User: The target is a TetR family transcriptional regulator from Nocardioidaceae.

Target sequence: MGSGRPETTTRQRILDAAVEMTTETGWASVTMSRIAERCGVSRQTVYNDIGAKPALAKSLILRELEQFLAVVSAAFDQEDDFLPAIRQATYAVLDRAQDNKLLHAVVSATHGADTELLPYLTSHSEGLLGYATEIIHEHIERFDHGLSDHQADVAIETVVRVVLSHVMQPTKSPDETADDIAWLLSRVLA

Starting minibinder sequence: MFKQAKIVLRRAAKFGLSPRIRRRLHRFFFNVLQPMPDEEADEFFRRFKKRMEAAGDDFAEKNEQIQREVLAEFGIDYEDFVAEYQ

Predicted complex (target, then binder):
């Protein structure tokens, strides 16, 4: 009985299908009709659950951001000391990014010039970054890190931007990057 | 736009929420942002903020009820919302 085992909703199946199709053939080829066909549902069902392609792009990006921030939150919640918490959060984000299908498709979009997915990220980047940094700032409040409010703001934004750089164009392993960031912060805290 | 959502996050942080309540609230906020147009989301968060401030020290206890009430103002049944997004 379908109602007795709702592990994945129709909405989530639609979003998953969109990621798979984007990875396989690029964002430009993703249409509501093709998603409906792949999921075995009507086009009207896709429209009712998600909306048009711009709403699909928004939903995909926000779901991914939420999942990355959930990994960060778990890392902070399970560590008692500030530097280990930062190290683990950094590692967890980079490890997740390493195998992330949507992120890889977005990074390679320079070949496809996909309009709605990349423009949404570009036009909302400040808002998305600001939202993420607010969540991270909240998490560090419980640690006795010794930073002033301004110093904490600077440190969070700097780490977030460096991590984002490695998410987009990694130059070393997640372990190495996490170690380097933790080391850098240890000098700031000294 | 995330303007009101960011303000609500900052204000909610002042209430000393447990990690469990905080994670559930953050997930709820993301689930609101996904389906709503930016202007509608801003209005949702503005109304949420008003109820959060009114609850004051009781916010940690009342946050789920506030979620239900504000969703209802937008014609959204809480149980349907949770089943689809959470």
């Amino acid at each position: 009985m379908g109602s007795g085992r709702p592990e994945t909703t129709t909405r989530q199946r639609i979003l998953d299908a969109a990621v798979e199709m984007t990875t396989e053939t690029g964002w430009a080829s993703v249409t509501m009709s093709r998603i409906a066909e792949r999921c075995g549902v009507s086009r009207q069902t896709v429209y009712n659950d998600i909306g048009a392609k711009p709403a699909l792009a928004k939903s995909l990006i926000l779901r991914e951001l939420e999942q990355f921030l959930a990994v960060v939150s778990a890392a902070f919640d399970q560590e008692d000391d500030f530097l280990p918490a930062i190290r683990q959060a950094t590692y967890a984000v980079l490890d997740r990014a390493q195998d992330n299908k949507l992120l890889h498709a977005v990074v390679s979009a320079t070949h496809g010039a996909d309009t709605e997915l990349l423009p949404y990220l570009t036009s909302h980047s400040e808002g998305l970054l600001g939202y993420a940094t607010e969540i991270i700032h909240e998490h560090i409040e419980r640690f006795d890190h010794g930073l002033s409010d301004h110093q904490a703001d600077v440190a969070i934004e700097t780490v977030v931007r460096v991590v984002l750089s490695h998410v987009m164009q990694p130059t070393k392993s997640p372990d190495e990057t996490a170690d380097d960031i933790a080391w850098l912060l240890s000098r700031v805290l000294a | 736009m995330f303007k009101q959502a960011k303000i609500v996050l900052r204000r909610a942080a002042k209430f000393g929420l447990s990690p469990r309540i905080r994670r559930r609230l953050h997930r709820f906020f993301f689930n609101v942002l996904q389906p709503m147009p930016d202007e509608e989301a801003d209005e949702f968060f503005r109304r949420f903020k008003k109820r959060m401030e009114a609850a004051g020290d009781d916010f940690a206890e009342k946050n789920e009820q506030i979620q239900r009430e504000v969703l209802a103002e937008f014609g959204i049944d809480y149980e349907d919302f949770v089943a689809e997004y959470q």

All structures and binding effects here are model predictions, so experiments might show otherwise.

Binder Lys6 touches target Gly130, Tyr131 and Glu134, while binder Gln34 hydrogen-bonds to target Arg11 and touches Leu62. Would swapping lysine 6 to arginine and glutamine 34 to methionine compromise the hold?

Advisor: Yes, the predicted hold weakens, so the starting design remains the template. No reliable pose emerges, and neither swap can be blamed alone.

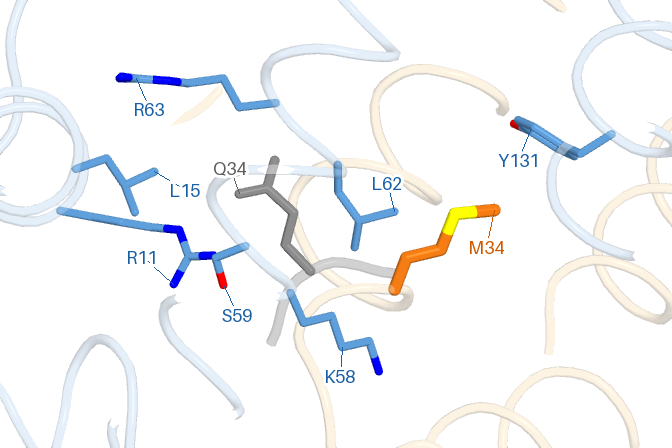
Glutamine 34 to methionine near target Arg11 and Leu62, with the old side chain gray, the new orange and target residues blue. The close-ups each come from a single predicted structure, whose polar contacts are dashed; some don't hold up in repeat predictions, and the text doesn't count them.

User: Binder Leu9 rests against target Tyr131, Glu134 and Ile135, and binder Arg10 salt-bridges to that glutamate. If leucine 9 went to serine and arginine 10 to glutamine, would binding suffer?

Advisor: Yes, predicted binding suffers badly. The pose is uncertain, but the pair probably sacrifices both hydrophobic packing and charge pairing.

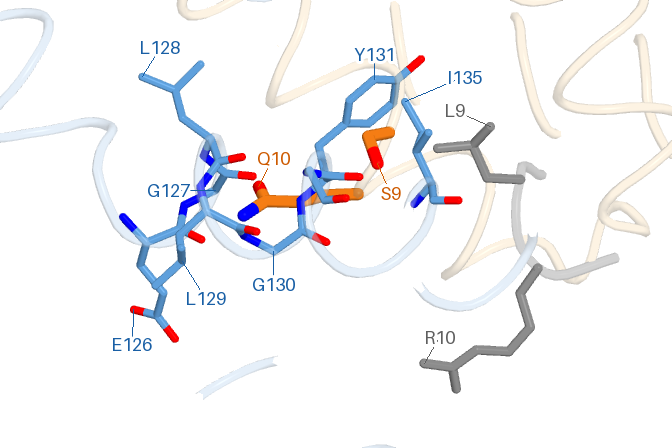
Leucine 9 to serine and arginine 10 to glutamine, overlaid on the template's pose near target Tyr131 and Ile135.

User: Binder Phe30 nestles among target Leu65, Glu66, Leu69, Tyr131 and Ile135, while binder Ala83 grazes target Thr9. Does changing phenylalanine 30 and alanine 83 to arginine improve or spoil binding?

Advisor: It is predicted to spoil it severely, leaving no dependable pose. A charge probably suits Phe30's largely hydrophobic patch poorly, though this mutant cannot separate the swaps.

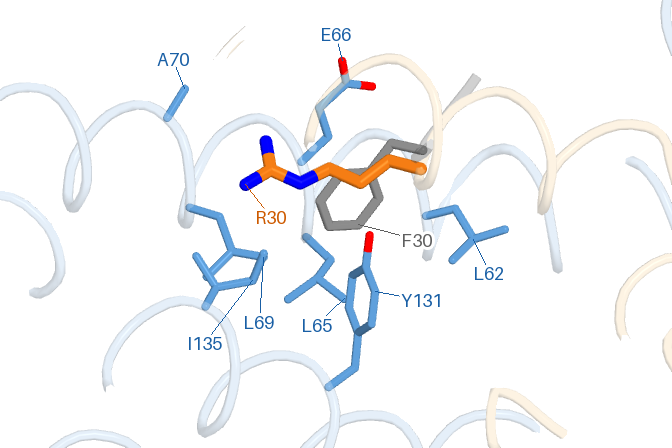
Phenylalanine 30 to arginine near target Leu65, Leu69 and Ile135.

User: Binder Gln34 contacts target Arg11 and Leu62. Describe how glutamine 34 to serine binds compared with the template.

Advisor: It is predicted to bind more tightly and becomes the template. Serine hydrogen-bonds to target Arg11 and Ser59, suggesting that a short polar side chain fits this part of the binder's second helix.

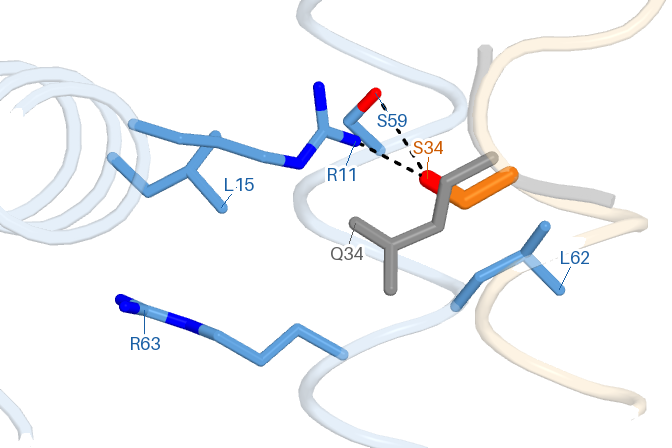
Glutamine 34 to serine near target Arg11 and Ser59.

User: Ala5, in the binder's first helix, lies against target Tyr131. Is alanine 5 to leucine a downgrade?

Advisor: Yes, a predicted downgrade. Leucine still meets Tyr131, but the pose shifts and, although contacts form elsewhere, binder Phe2 and Lys6 lose that ring. The extra bulk may displace the helix.

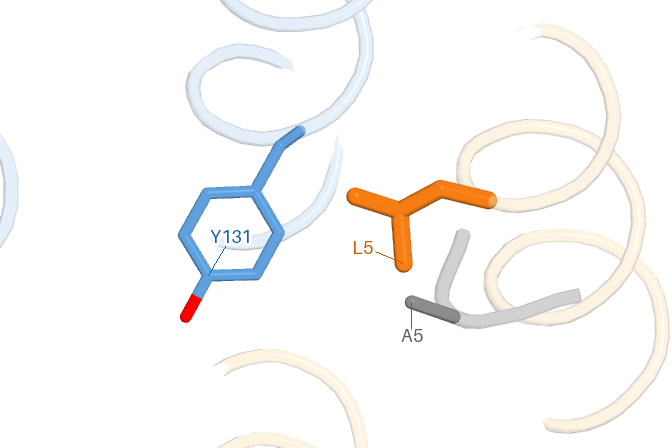
Alanine 5 to leucine beside target Tyr131.

User: Binder Ser34 hydrogen-bonds to target Arg11 and Ser59. Give a verdict on serine 34 to methionine: tighter, looser or the same?

Advisor: Much looser, by prediction. Methionine touches target Leu62 but cannot replace those bonds, and binder Phe30 loses target Ile135. A long nonpolar side chain here may disturb neighboring packing.

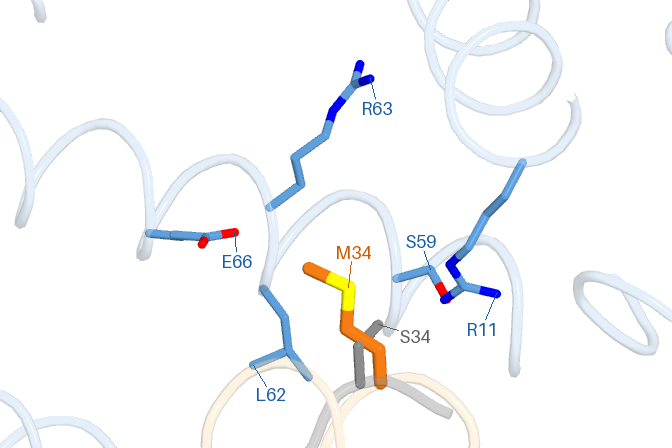
Serine 34 to methionine near target Arg11, Ser59 and Leu62.

User: Binder Leu9 contacts target Tyr131, Glu134 and Ile135. Would leucine 9 to tryptophan compromise the hold?

Advisor: Yes, a weaker hold is expected. Tryptophan keeps the latter two contacts but loses Tyr131, and binder His26 loses its hydrogen bond to target Glu138. The ring is probably too large.

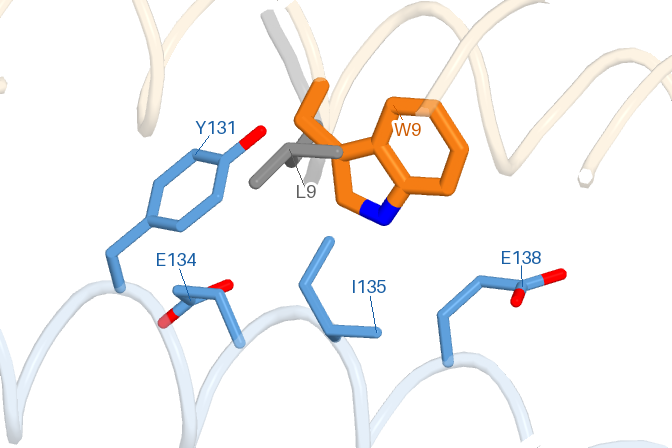
Leucine 9 to tryptophan near target Tyr131, Glu134 and Ile135.

User: Arg27, in the binder's second helix, salt-bridges to target Glu66. If arginine 27 went to glutamate, would binding suffer?

Advisor: No, predicted binding actually improves, making this the template. Glutamate only brushes Glu66 and the bridge is gone, so the contacts do not explain the gain.

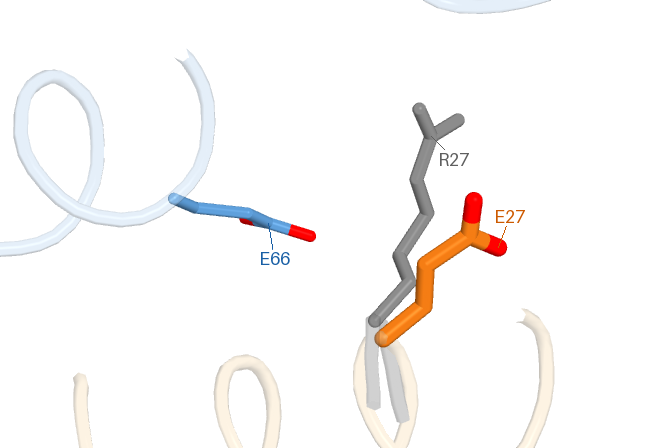
Arginine 27 to glutamate beside target Glu66.

User: In this template, binder Arg23 and Pro35 have no lasting target contacts. Does swapping arginine 23 to aspartate and proline 35 to threonine improve or spoil binding?

Advisor: It improves modelled binding, and both swaps enter the template. Asp23 sits near the like-charged target Asp77, Thr35 grazes target Arg11, and binder Ser34 loses its side-chain hydrogen bonds, none of which explains the gain. Removing proline might ease the helix, but neither swap is isolated.

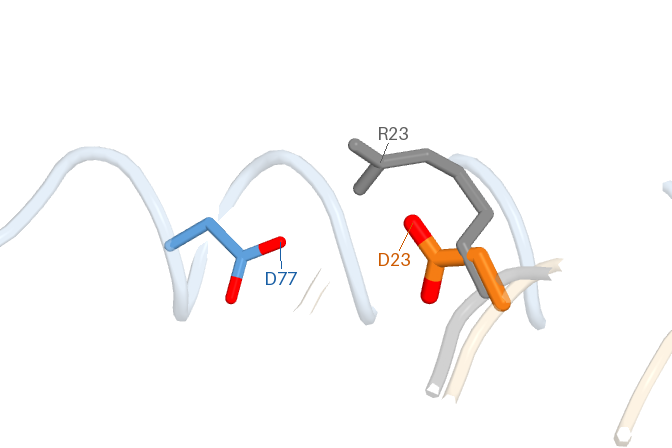
Arginine 23 to aspartate beside target Asp77.

User: Binder Phe2 lies against target Leu62, Gly127, Leu128 and Tyr131. How does phenylalanine 2 to histidine bind compared with the template?

Advisor: Far more weakly in the prediction, with no trustworthy pose. The smaller, more polar ring probably matches this hydrophobic surface poorly.

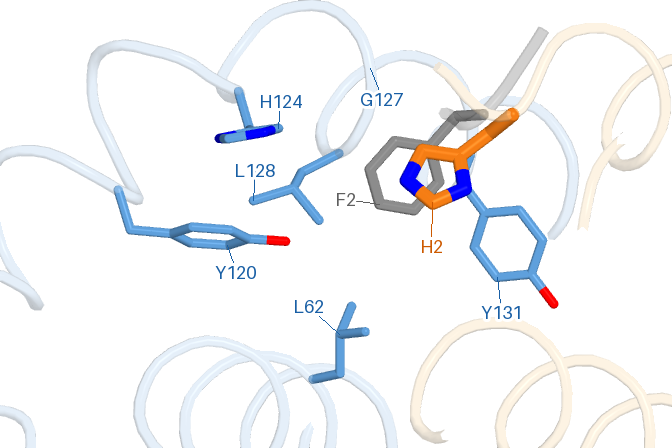
Phenylalanine 2 to histidine near target Leu62, Leu128 and Tyr131.

User: Binder Glu27 now sits near target Glu66, another negative charge. Should glutamate 27 to arginine be considered a downgrade?

Advisor: No, it is predicted to be a lateral move, so the template keeps glutamate. The salt bridge to Glu66 returns but apparently adds little, perhaps because water competes for both charges.

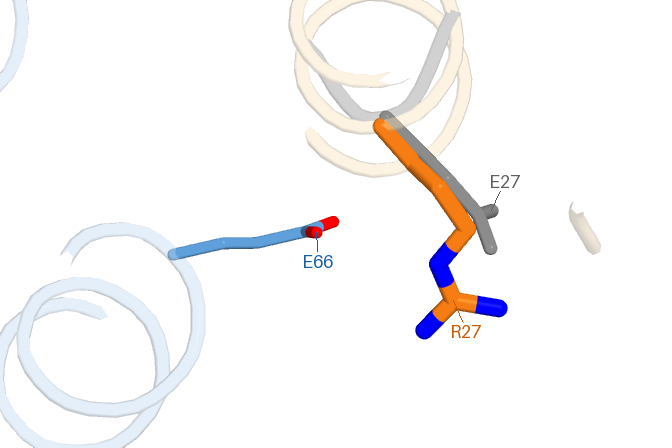
Glutamate 27 to arginine beside target Glu66.

User: Binder Phe29 only skims target Tyr131. What is the verdict on phenylalanine 29 to arginine: tighter, looser or the same?

Advisor: Much looser, as computed, and without a reliable pose. So light a contact hardly explains that; the phenylalanine may instead support the binder's own fold.

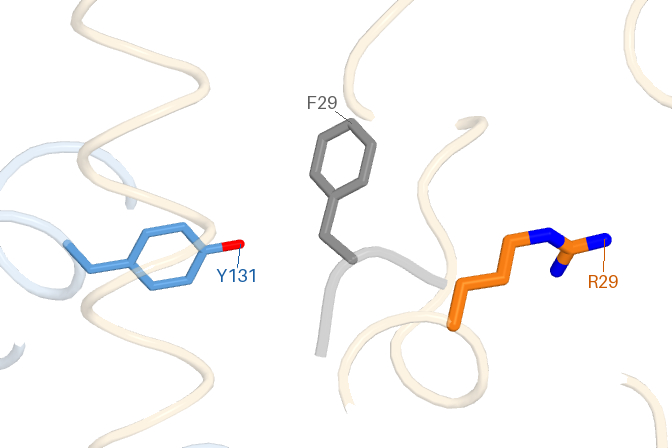
Phenylalanine 29 to arginine, overlaid on the template's pose near target Tyr131.

User: Binder Lys6 touches target Gly130, Tyr131 and Glu134, and binder Glu27 remains near target Glu66. Would lysine 6 to isoleucine with glutamate 27 to arginine compromise the hold?

Advisor: Unlikely; the predicted hold tightens, and both swaps join the template. Ile6 keeps lysine's partners, Arg27 bridges to Glu66, and binder Gln86 gains a backbone hydrogen bond with target Thr9. Since the arginine swap alone is neutral, isoleucine probably drives the gain, perhaps by offering a firmer nonpolar surface.

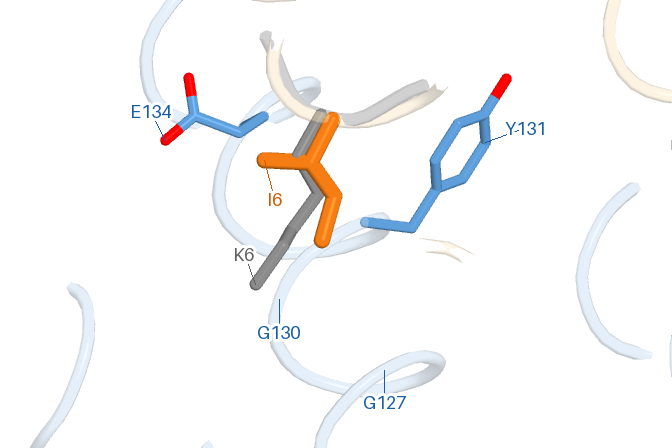
Lysine 6 to isoleucine near target Gly130, Tyr131 and Glu134.

User: Binder Phe2 now covers target Leu62, His124, Gly127, Leu128 and Tyr131, while binder Glu84 brushes target Thr9 and Arg11. If phenylalanine 2 went to valine and glutamate 84 to arginine, would binding suffer?

Advisor: Yes, it is expected to suffer. Val2 has no persistent contact, Arg84 grazes target Thr9 and Asp49, and binder Tyr85 loses its hydrogen bonds with target Gln12 and Glu66. Valine seems too short to reach, though either swap could be responsible.

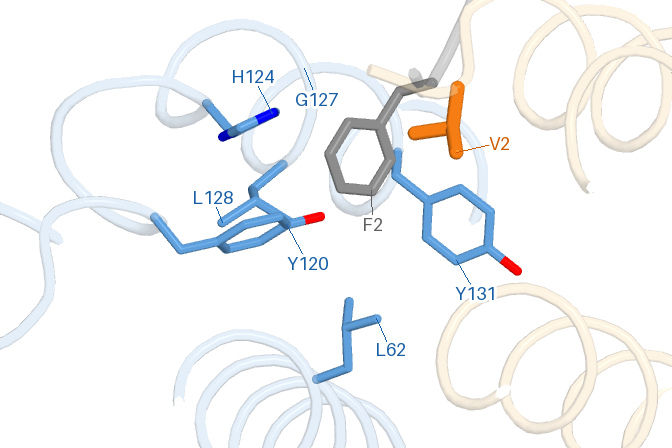
Phenylalanine 2 to valine near target Leu62, His124 and Leu128.

User: Asp38, in the binder's third helix, salt-bridges to target Lys58. Does aspartate 38 to serine improve or spoil binding?

Advisor: Neither, the prediction suggests, so the template stands. Serine loses touch with the target, while binder Arg22 gains a hydrogen bond to target Ser73. The bridge may be dispensable, or its loss offset.

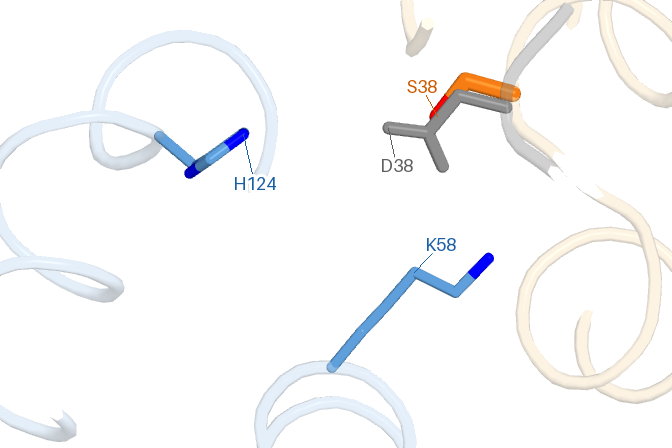
Aspartate 38 to serine near target Lys58 and His124.

User: Which design is best overall?

Advisor: The current template, with far better predicted binding than the start. It carries lysine 6 to isoleucine, arginine 23 to aspartate, glutamine 34 to serine and proline 35 to threonine, with position 27 back at arginine.

Final sequence: MFKQAIIVLRRAAKFGLSPRIRDRLHRFFFNVLSTMPDEEADEFFRRFKKRMEAAGDDFAEKNEQIQREVLAEFGIDYEDFVAEYQ

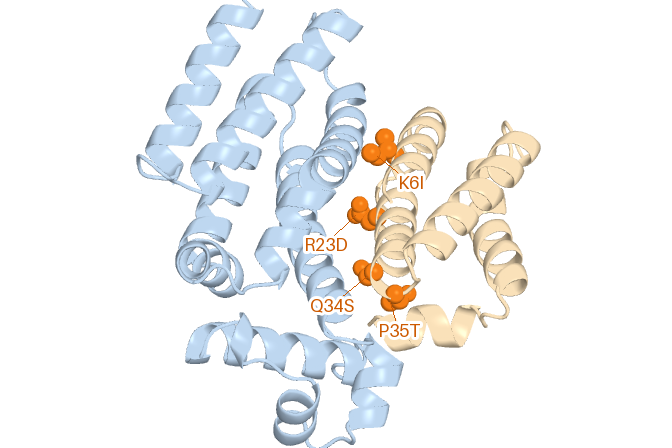
The final complex, with the target pale blue, the binder pale orange and side chains differing from the start as orange spheres.

User: What does this target want from a binder?

Advisor: The predictions favor well-fitted hydrophobic side chains around target Tyr131, Ile135 and the nearby leucines: phenylalanine at binder positions 2 and 30, alanine at 5, leucine at 9 and probably isoleucine at 6. They also favor keeping binder Phe29 and placing a small polar residue at 34.

Around that core, binder Arg10, Arg22 and His26 make modelled polar contacts with target Glu134, Asp77 and Glu138, respectively, though none is varied alone. The salt bridges from binder positions 27 and 38 appear optional. The predictions argue against extra bulk at 5 or 9, methionine at 34, and polar or charged replacements for the phenylalanines at 2, 29 and probably 30.